The starting design was an 86-residue minibinder modelled against dynein light chain Tctex-type 1.

Target sequence: MDDINETSFVVDEVSNVIKESIEATIGSQSYQQAKINTWTSNIVEAILNSLTKLNKPFKYIVSCVIMQKNGAGLHTASSCFWDNSTDGSCTVRWENKTMYCIVSVFGLSI

Starting binder sequence: SRKVIIMNIDIRKLPSGDVKVAVDVTRLVDGEIDAVQSFLFILEESELDDADSIIREAVGLDDPDTETLVEVKGPGYEGVVKIKNN

Here is the predicted structure of the unmutated complex.
């Protein structure tokens, strides 16, 4: 029996979806510029598919950025993120030895 | 510094009747790749204008110092359109 909290944006739940999707796609990878577009596309697709299965009354916007670790690029990516006062949001900052991956999910209640 | 955005938008109708919108963004600063970013969302076909507003706000297309190149893909079409914000 679902309770009323099953229709809300649960940040920990969304965060786990994000982390699992990042790890599945690039968790064992080192930065490869030729693959970054494919990786960001696969990550957002995987996240949206998993979020849709939650059957919650949200329209989701999923954003993923990957940047090589070089000491300068992450700041620029932060300045380009879409900022709004949606009904829910979750941002996960992930990194390994060679790259950063920042994923944001925005949930708009319907 | 010179900022350029290269944006690829793929719009695909789903079996449910909804529309999946995928946006791939490459951000260049002084000719060098600064970031690569992807957006994905699903809309009813009547909500595509809302997606346009969300994409423009998230990408920062209102920045007059950023030159934007947009490539739109769909069945039977590929192209690049140069948009200058001022």
């Amino acid at each position: 029996m679902d309770d009323i909290n099953e229709t809300s944006f649960v940040v920990d739940e969304v965060s786990n979806v994000i982390k699992e999707s990042i790890e599945a796609t690039i968790g064992s990878q080192s930065y490869q510029q030729a693959k970054i577009n494919t990786w960001t596309s696969n990550i957002v697709e995987a996240i949206l598919n998993s979020l849709t299965k939650l059957n919650k009354p949200f329209k989701y916007i999923v954003s993923c950025v990957i940047m090589q670790k070089n000491g300068a690029g992450l700041h620029t990516a932060s300045s380009c993120f879409w900022d709004n006062s949606t009904d829910g949001s979750c941002t996960v900052r992930w990194e390994n030895k060679t790259m950063y991956c920042i994923v944001s999910v925005f949930g708009l209640s319907i | 510094s010179r900022k350029v955005i290269i944006m690829n938008i793929d719009i695909r109708k789903l079996p449910s009747g909804d529309v999946k919108v995928a946006v791939d963004v490459t951000r260049l600063v002084d000719g060098e790749i600064d970031a690569v970013q992807s957006f994905l969302f699903i809309l009813e076909e009547s909500e595509l204008d809302d997606a346009d507003s969300i994409i423009r706000e998230a990408v920062g297309l209102d920045d007059p110092d950023t030159e934007t190149l947009v490539e739109v893909k769909g069945p039977g079409y590929e192209g690049v359109v140069k948009i200058k914000n001022n």

All structures and binding outcomes here were predicted computationally, not measured.

The binder's third strand paired with the target's backbone at Val62, Cys64 and Ile66. Side chains on one face met a target helix, while the other face and the binder's first helix lay against the target's sheet. Each candidate was compared with its parent sequence, the best design at that point.

## Candidate 1

Binder Lys20, which formed a salt bridge from the second strand to target Glu45, was changed to Ala. The calculation disfavored this. No reliable pose emerged, plausibly because the charge pair was gone.

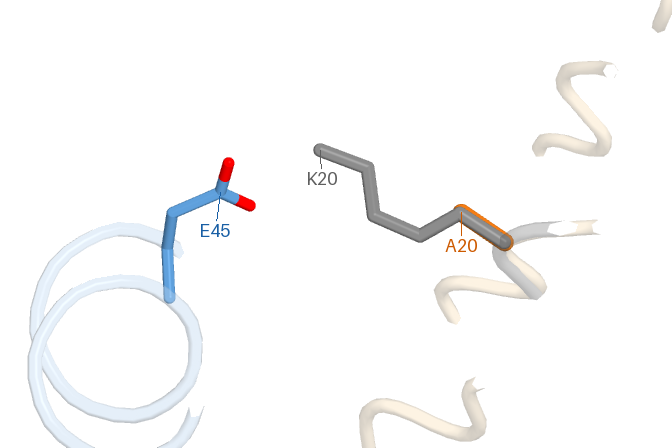
Lys20 to Ala near target Glu45, overlaid on the parent pose, with the old side chain gray, the new one orange and target residues blue. Only one of the repeated predictions is pictured each time, with dashes for its possible hydrogen bonds; some don't hold up in repeat predictions, and the text doesn't count them.

## Candidate 2

Phe41 to His altered a third-strand ring that rested on target Ile61. The change was disfavored, and the binder's placement became uncertain. Histidine was probably too polar for this hydrophobic contact.

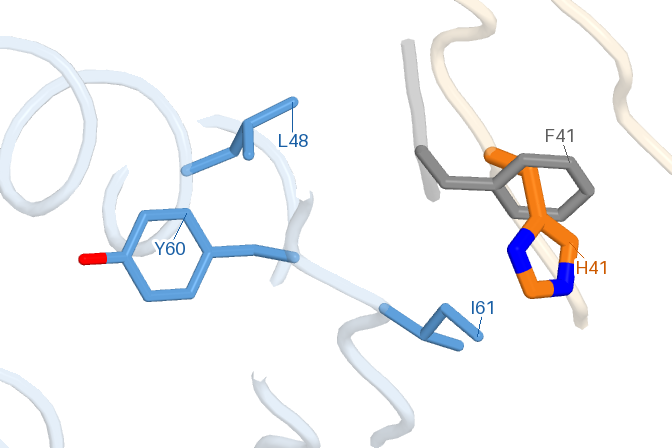
Phe41 to His on the parent pose, with target Leu48, Tyr60 and Ile61.

## Candidate 3

Early in the third strand, binder Asp34 only grazed target Met67 and Gly73. Changing it to Pro was disfavored, leaving no convincing complex. Proline lacks an amide hydrogen and restricts the backbone, so it may have disturbed the strand.

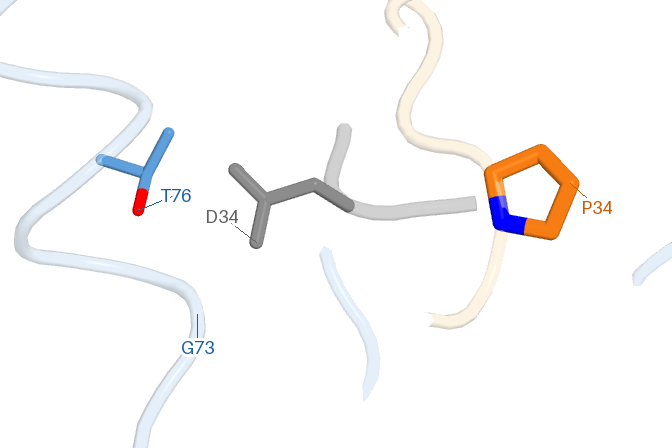
Asp34 to Pro on the parent pose, with target Gly73 and Thr76.

## Candidate 4

Gln37 to Tyr replaced a mid-strand side chain that hydrogen-bonded to target Ser63 and touched Cys64 and Val65. The calculation strongly disfavored it. No dependable pose was found; the rigid ring probably could not match glutamine's fit or hydrogen bond.

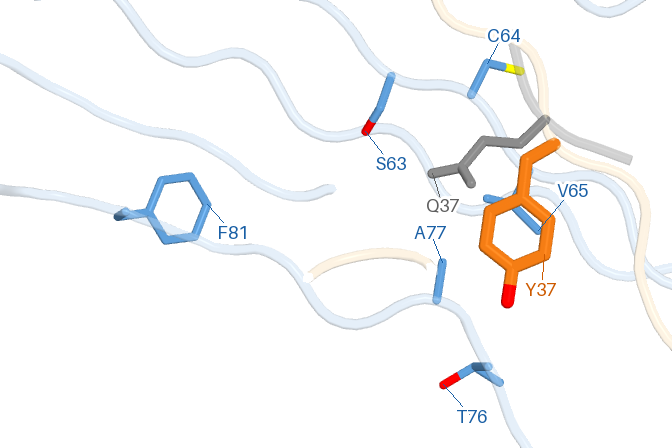
Gln37 to Tyr, with target residues including Ser63, Cys64 and Val65.

## Candidate 5

Binder Phe41, the neighbor of target Ile61, became Asn. This was disfavored, and the docking was unresolved. A small polar amide presumably covered the isoleucine poorly.

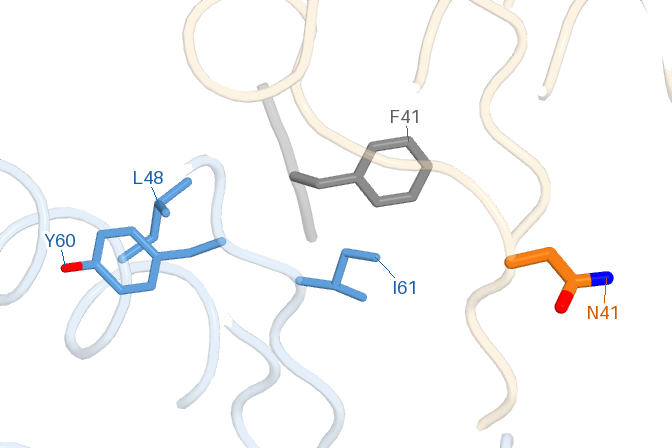
Phe41 to Asn on the parent pose, beside target Leu48, Tyr60 and Ile61.

## Candidate 6

Val36 to Trp enlarged a binder residue that sat against target Ile36 and Asn37 and paired with the backbone of Ile66. The candidate was disfavored. It had no trustworthy pose, perhaps because an indole could not fit beside the target helix with the strands paired.

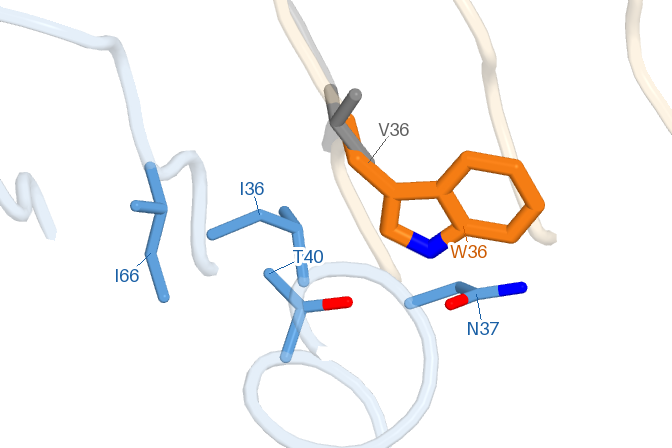
Val36 to Trp among target Ile36, Asn37, Thr40 and Ile66.

## Candidate 7

Leu40 to Gly came with Ile54 to Val. On the binder strand, Leu40 had contacted target Val44, Glu45 and Leu48 and paired with Val62, while helical Ile54 had touched target Ile61 and Trp82. The calculation disfavored the pair and could not place the binder reliably. Both changes removed hydrophobic surface, and glycine may have loosened the strand, but their effects were not separated.

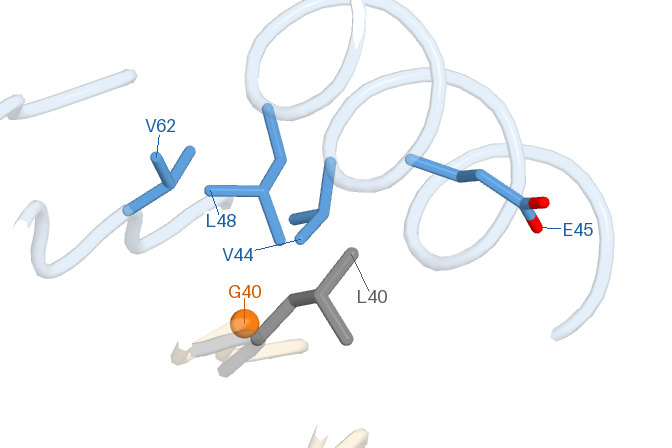
Leu40 to Gly, with target Val44, Glu45, Leu48 and Val62.

## Candidate 8

Lys20 to Gly and Phe41 to Tyr changed the binder's partners for target Glu45 and Ile61, respectively. Together they were disfavored, with no clear binding mode. Losing the salt bridge could have been enough, as candidate 1 suggested, so the effect of tyrosine remained unknown.

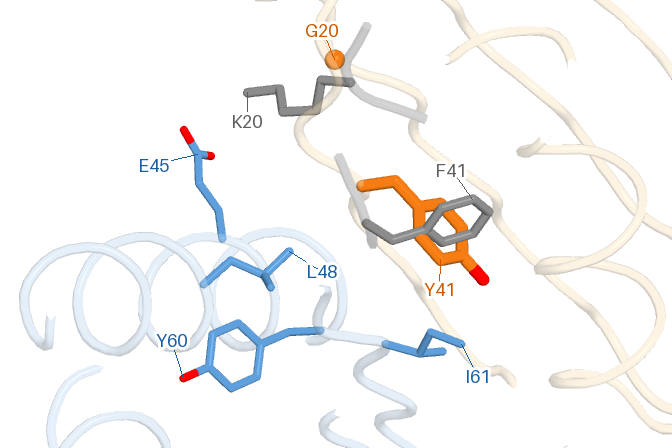
Lys20 to Gly and Phe41 to Tyr, with target Glu45, Leu48, Tyr60 and Ile61.

## Candidate 9

In the binder helix, Ile54 lay against target Ile61 and Trp82 and was changed to Tyr. The calculation was essentially indifferent, and Ile54 stayed. Tyrosine kept the same partners, suggesting room for a ring but little benefit from one.

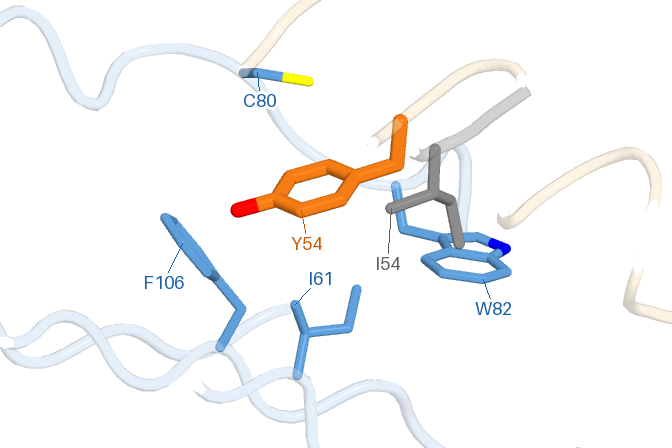
Ile54 to Tyr, with target Ile61, Cys80, Trp82 and Phe106.

## Candidate 10

Glu47 to Gly replaced a binder helix residue that formed a salt bridge with target Lys59. The change was disfavored by the calculation. The pose became uncertain, which could reflect the missing charge, a less stable helix, or both.

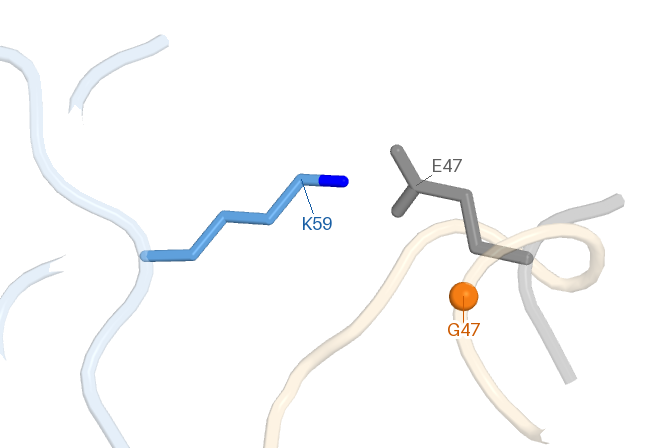
Glu47 to Gly beside target Lys59.

## Candidate 11

Ser38 to Ala was combined with Ala58 to Val. Binder Ser38 had hydrogen-bonded to target Thr40, nestled against Thr40 and Val44, and paired with Cys64; Ala58, in the binder helix, had just brushed target Phe81. The calculation strongly favored this candidate, which became the parent sequence.

Ala38 kept the packing and backbone pairing without the hydroxyl, and Val58 reached target Ile61. The binder also shifted, adding hydrogen bonds from its Thr26 to target Asn37, its Arg27 to the backbone of target Gly73, and its Ile33 backbone to target Tyr31. A methyl may have suited the space beside Val44, and valine may have extended the hydrophobic contact, but neither change was tested alone.

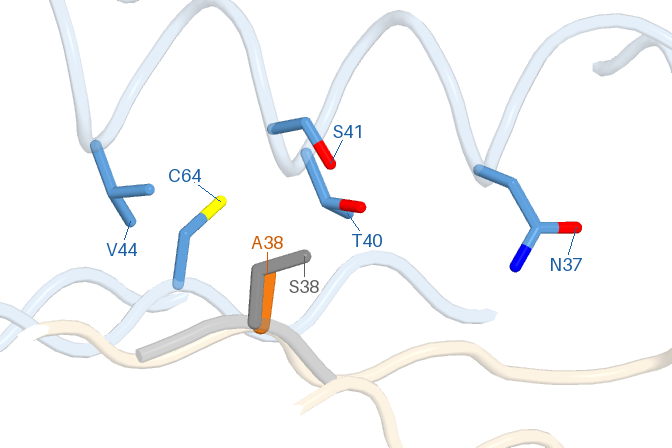
Ser38 to Ala, with target Asn37, Thr40, Ser41, Val44 and Cys64.

## Candidate 12

Phe39 to Val trimmed a strand residue that leaned on target Ser63. It was favored and carried forward. Val39 only skimmed target Ile61, Val62 and Ser63, but binder Ile54 regained contact with target Ile61, and Val58 met target Phe106. Removing the ring possibly let the binder helix settle against the sheet.

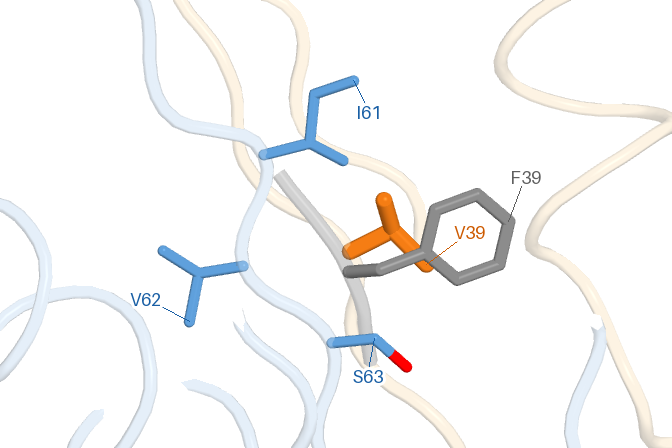
Phe39 to Val opposite target Ile61, Val62 and Ser63.

## Candidate 13

This candidate joined Ala38 to Glu with Glu47 to Gly. Binder Ala38 had sat against target Thr40 and Val44 while pairing with Cys64, and Glu47 had bridged to target Lys59. The combination was heavily disfavored and yielded no credible pose. Glu47 to Gly had already been costly in the earlier parent; crowding a carboxylate into the alanine's site may have added to the penalty.

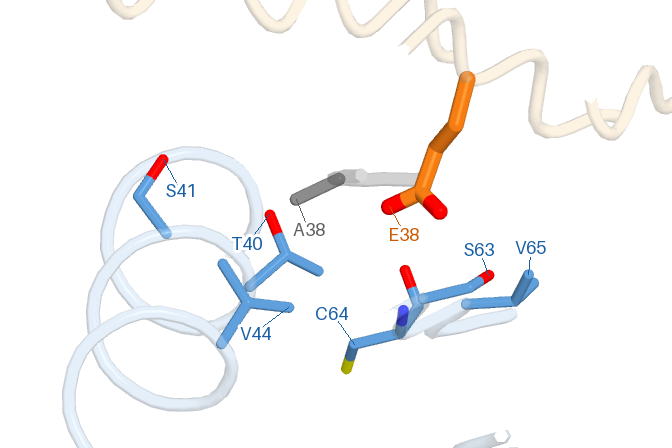
Ala38 to Glu on the parent pose, with target residues including Thr40, Val44 and Cys64.

## Candidate 14

Glu57, a binder helix residue in marginal contact with target Cys80, became Asn. Neither version was clearly favored, so the parent sequence stood. Asn57 lay against target Trp82, a contact that apparently offered no net gain.

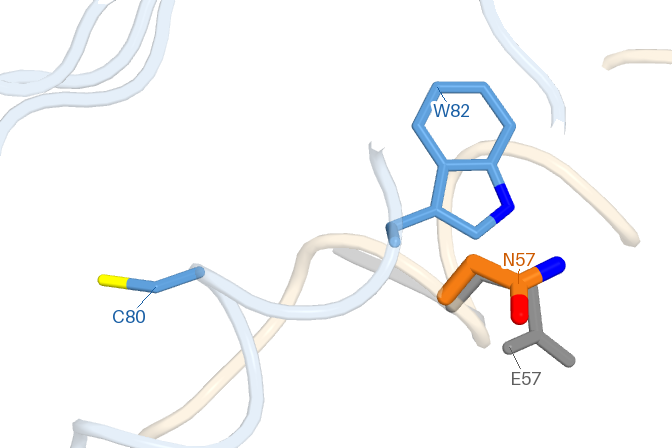
Glu57 to Asn near target Cys80 and Trp82.

## Candidate 15

Gln37 to Arg changed the binder residue that still hydrogen-bonded to target Ser63 and touched Val65. It was disfavored by a wide margin. Arginine found no consistent partner, the binder moved, and its Thr26 lost the hydrogen bond to target Asn37. Taken with the tyrosine result, this suggested a site suited to glutamine's size and neutral amide.

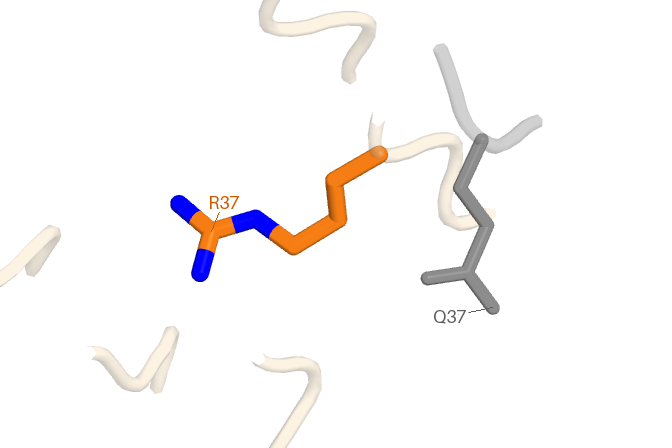
Gln37 to Arg, with the parent binder overlaid on the new pose and no target residue near enough to draw.

## Candidate 16

Binder Phe41, still against target Ile61, was changed to Ile. The calculation disfavored the swap. Ile41 kept that contact and binder Val39 gained one with target Ser63, so the contacts did not explain the result. With His and Asn also disfavored, the position seemed to prefer a large nonpolar ring.

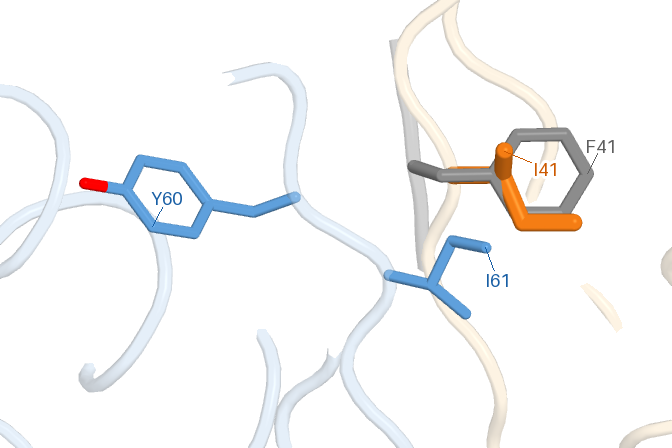
Phe41 to Ile beside target Tyr60 and Ile61.

## Candidate 17

Asp50 to Lys reversed the charge of a binder helix residue with no persistent target contact. The calculation favored the change, and it was kept. Binder Lys50 and Glu47 both now touched Ile110, the target's last residue. Lysine's long aliphatic stem probably supplied reach, and its charge may have suited the nearby carboxylates.

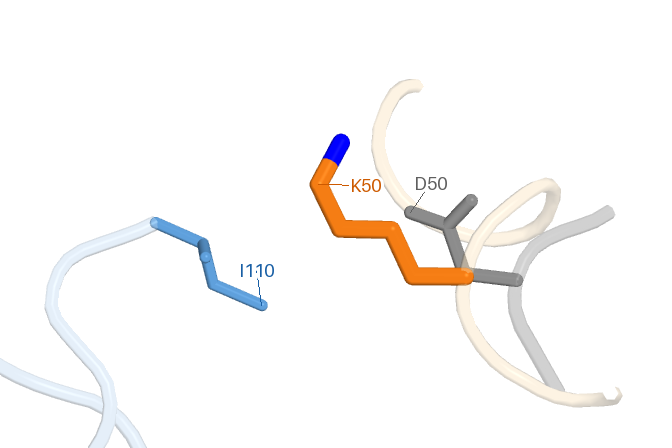
Asp50 to Lys beside target Ile110.

## The resulting design and the target's preferences

Candidate 17 was the best overall, carrying Ser38 to Ala, Phe39 to Val, Asp50 to Lys and Ala58 to Val. The calculation strongly favored it over the start and modelled its interface with confidence.

Final binder sequence: SRKVIIMNIDIRKLPSGDVKVAVDVTRLVDGEIDAVQAVLFILEESELDKADSIIREVVGLDDPDTETLVEVKGPGYEGVVKIKNN

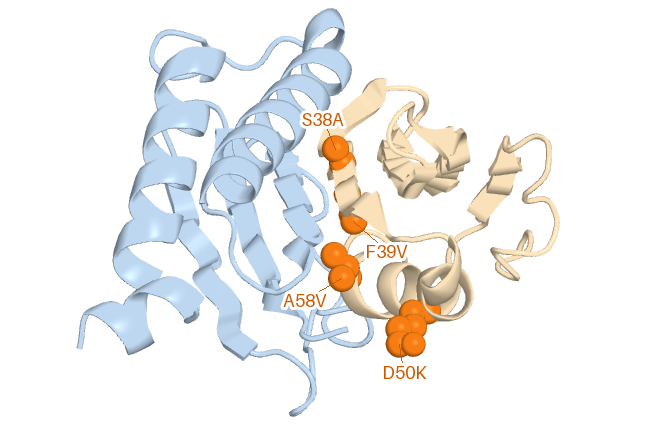
The final complex, with the target pale blue, the binder pale orange and side chains that differ from the start as orange spheres.

The predictions favored a binder strand paired along target Val62 to Gln68, with closely fitted side chains. Toward the target helix, that meant compact Val36, small Ala38 and hydrophobic Leu40, although positions 38 and 40 were only changed alongside others. On the opposite face, it meant Gln37 hydrogen-bonding to target Ser63, Val rather than Phe at 39, and Phe41 over target Ile61.

Around that strand, the favored binder kept Lys20 and Glu47 opposite target Glu45 and Lys59, and extended Lys50 to target Ile110. Its nonpolar Ile54 and Val58 covered the target patch of Ile61, Trp82 and Phe106, with Tyr tolerated at 54 and Asn at 57. The predictions argued against proline at binder position 34, bulky replacements at 36 or 37, smaller or polar residues at 41, and removal of the charges at 20 or 47.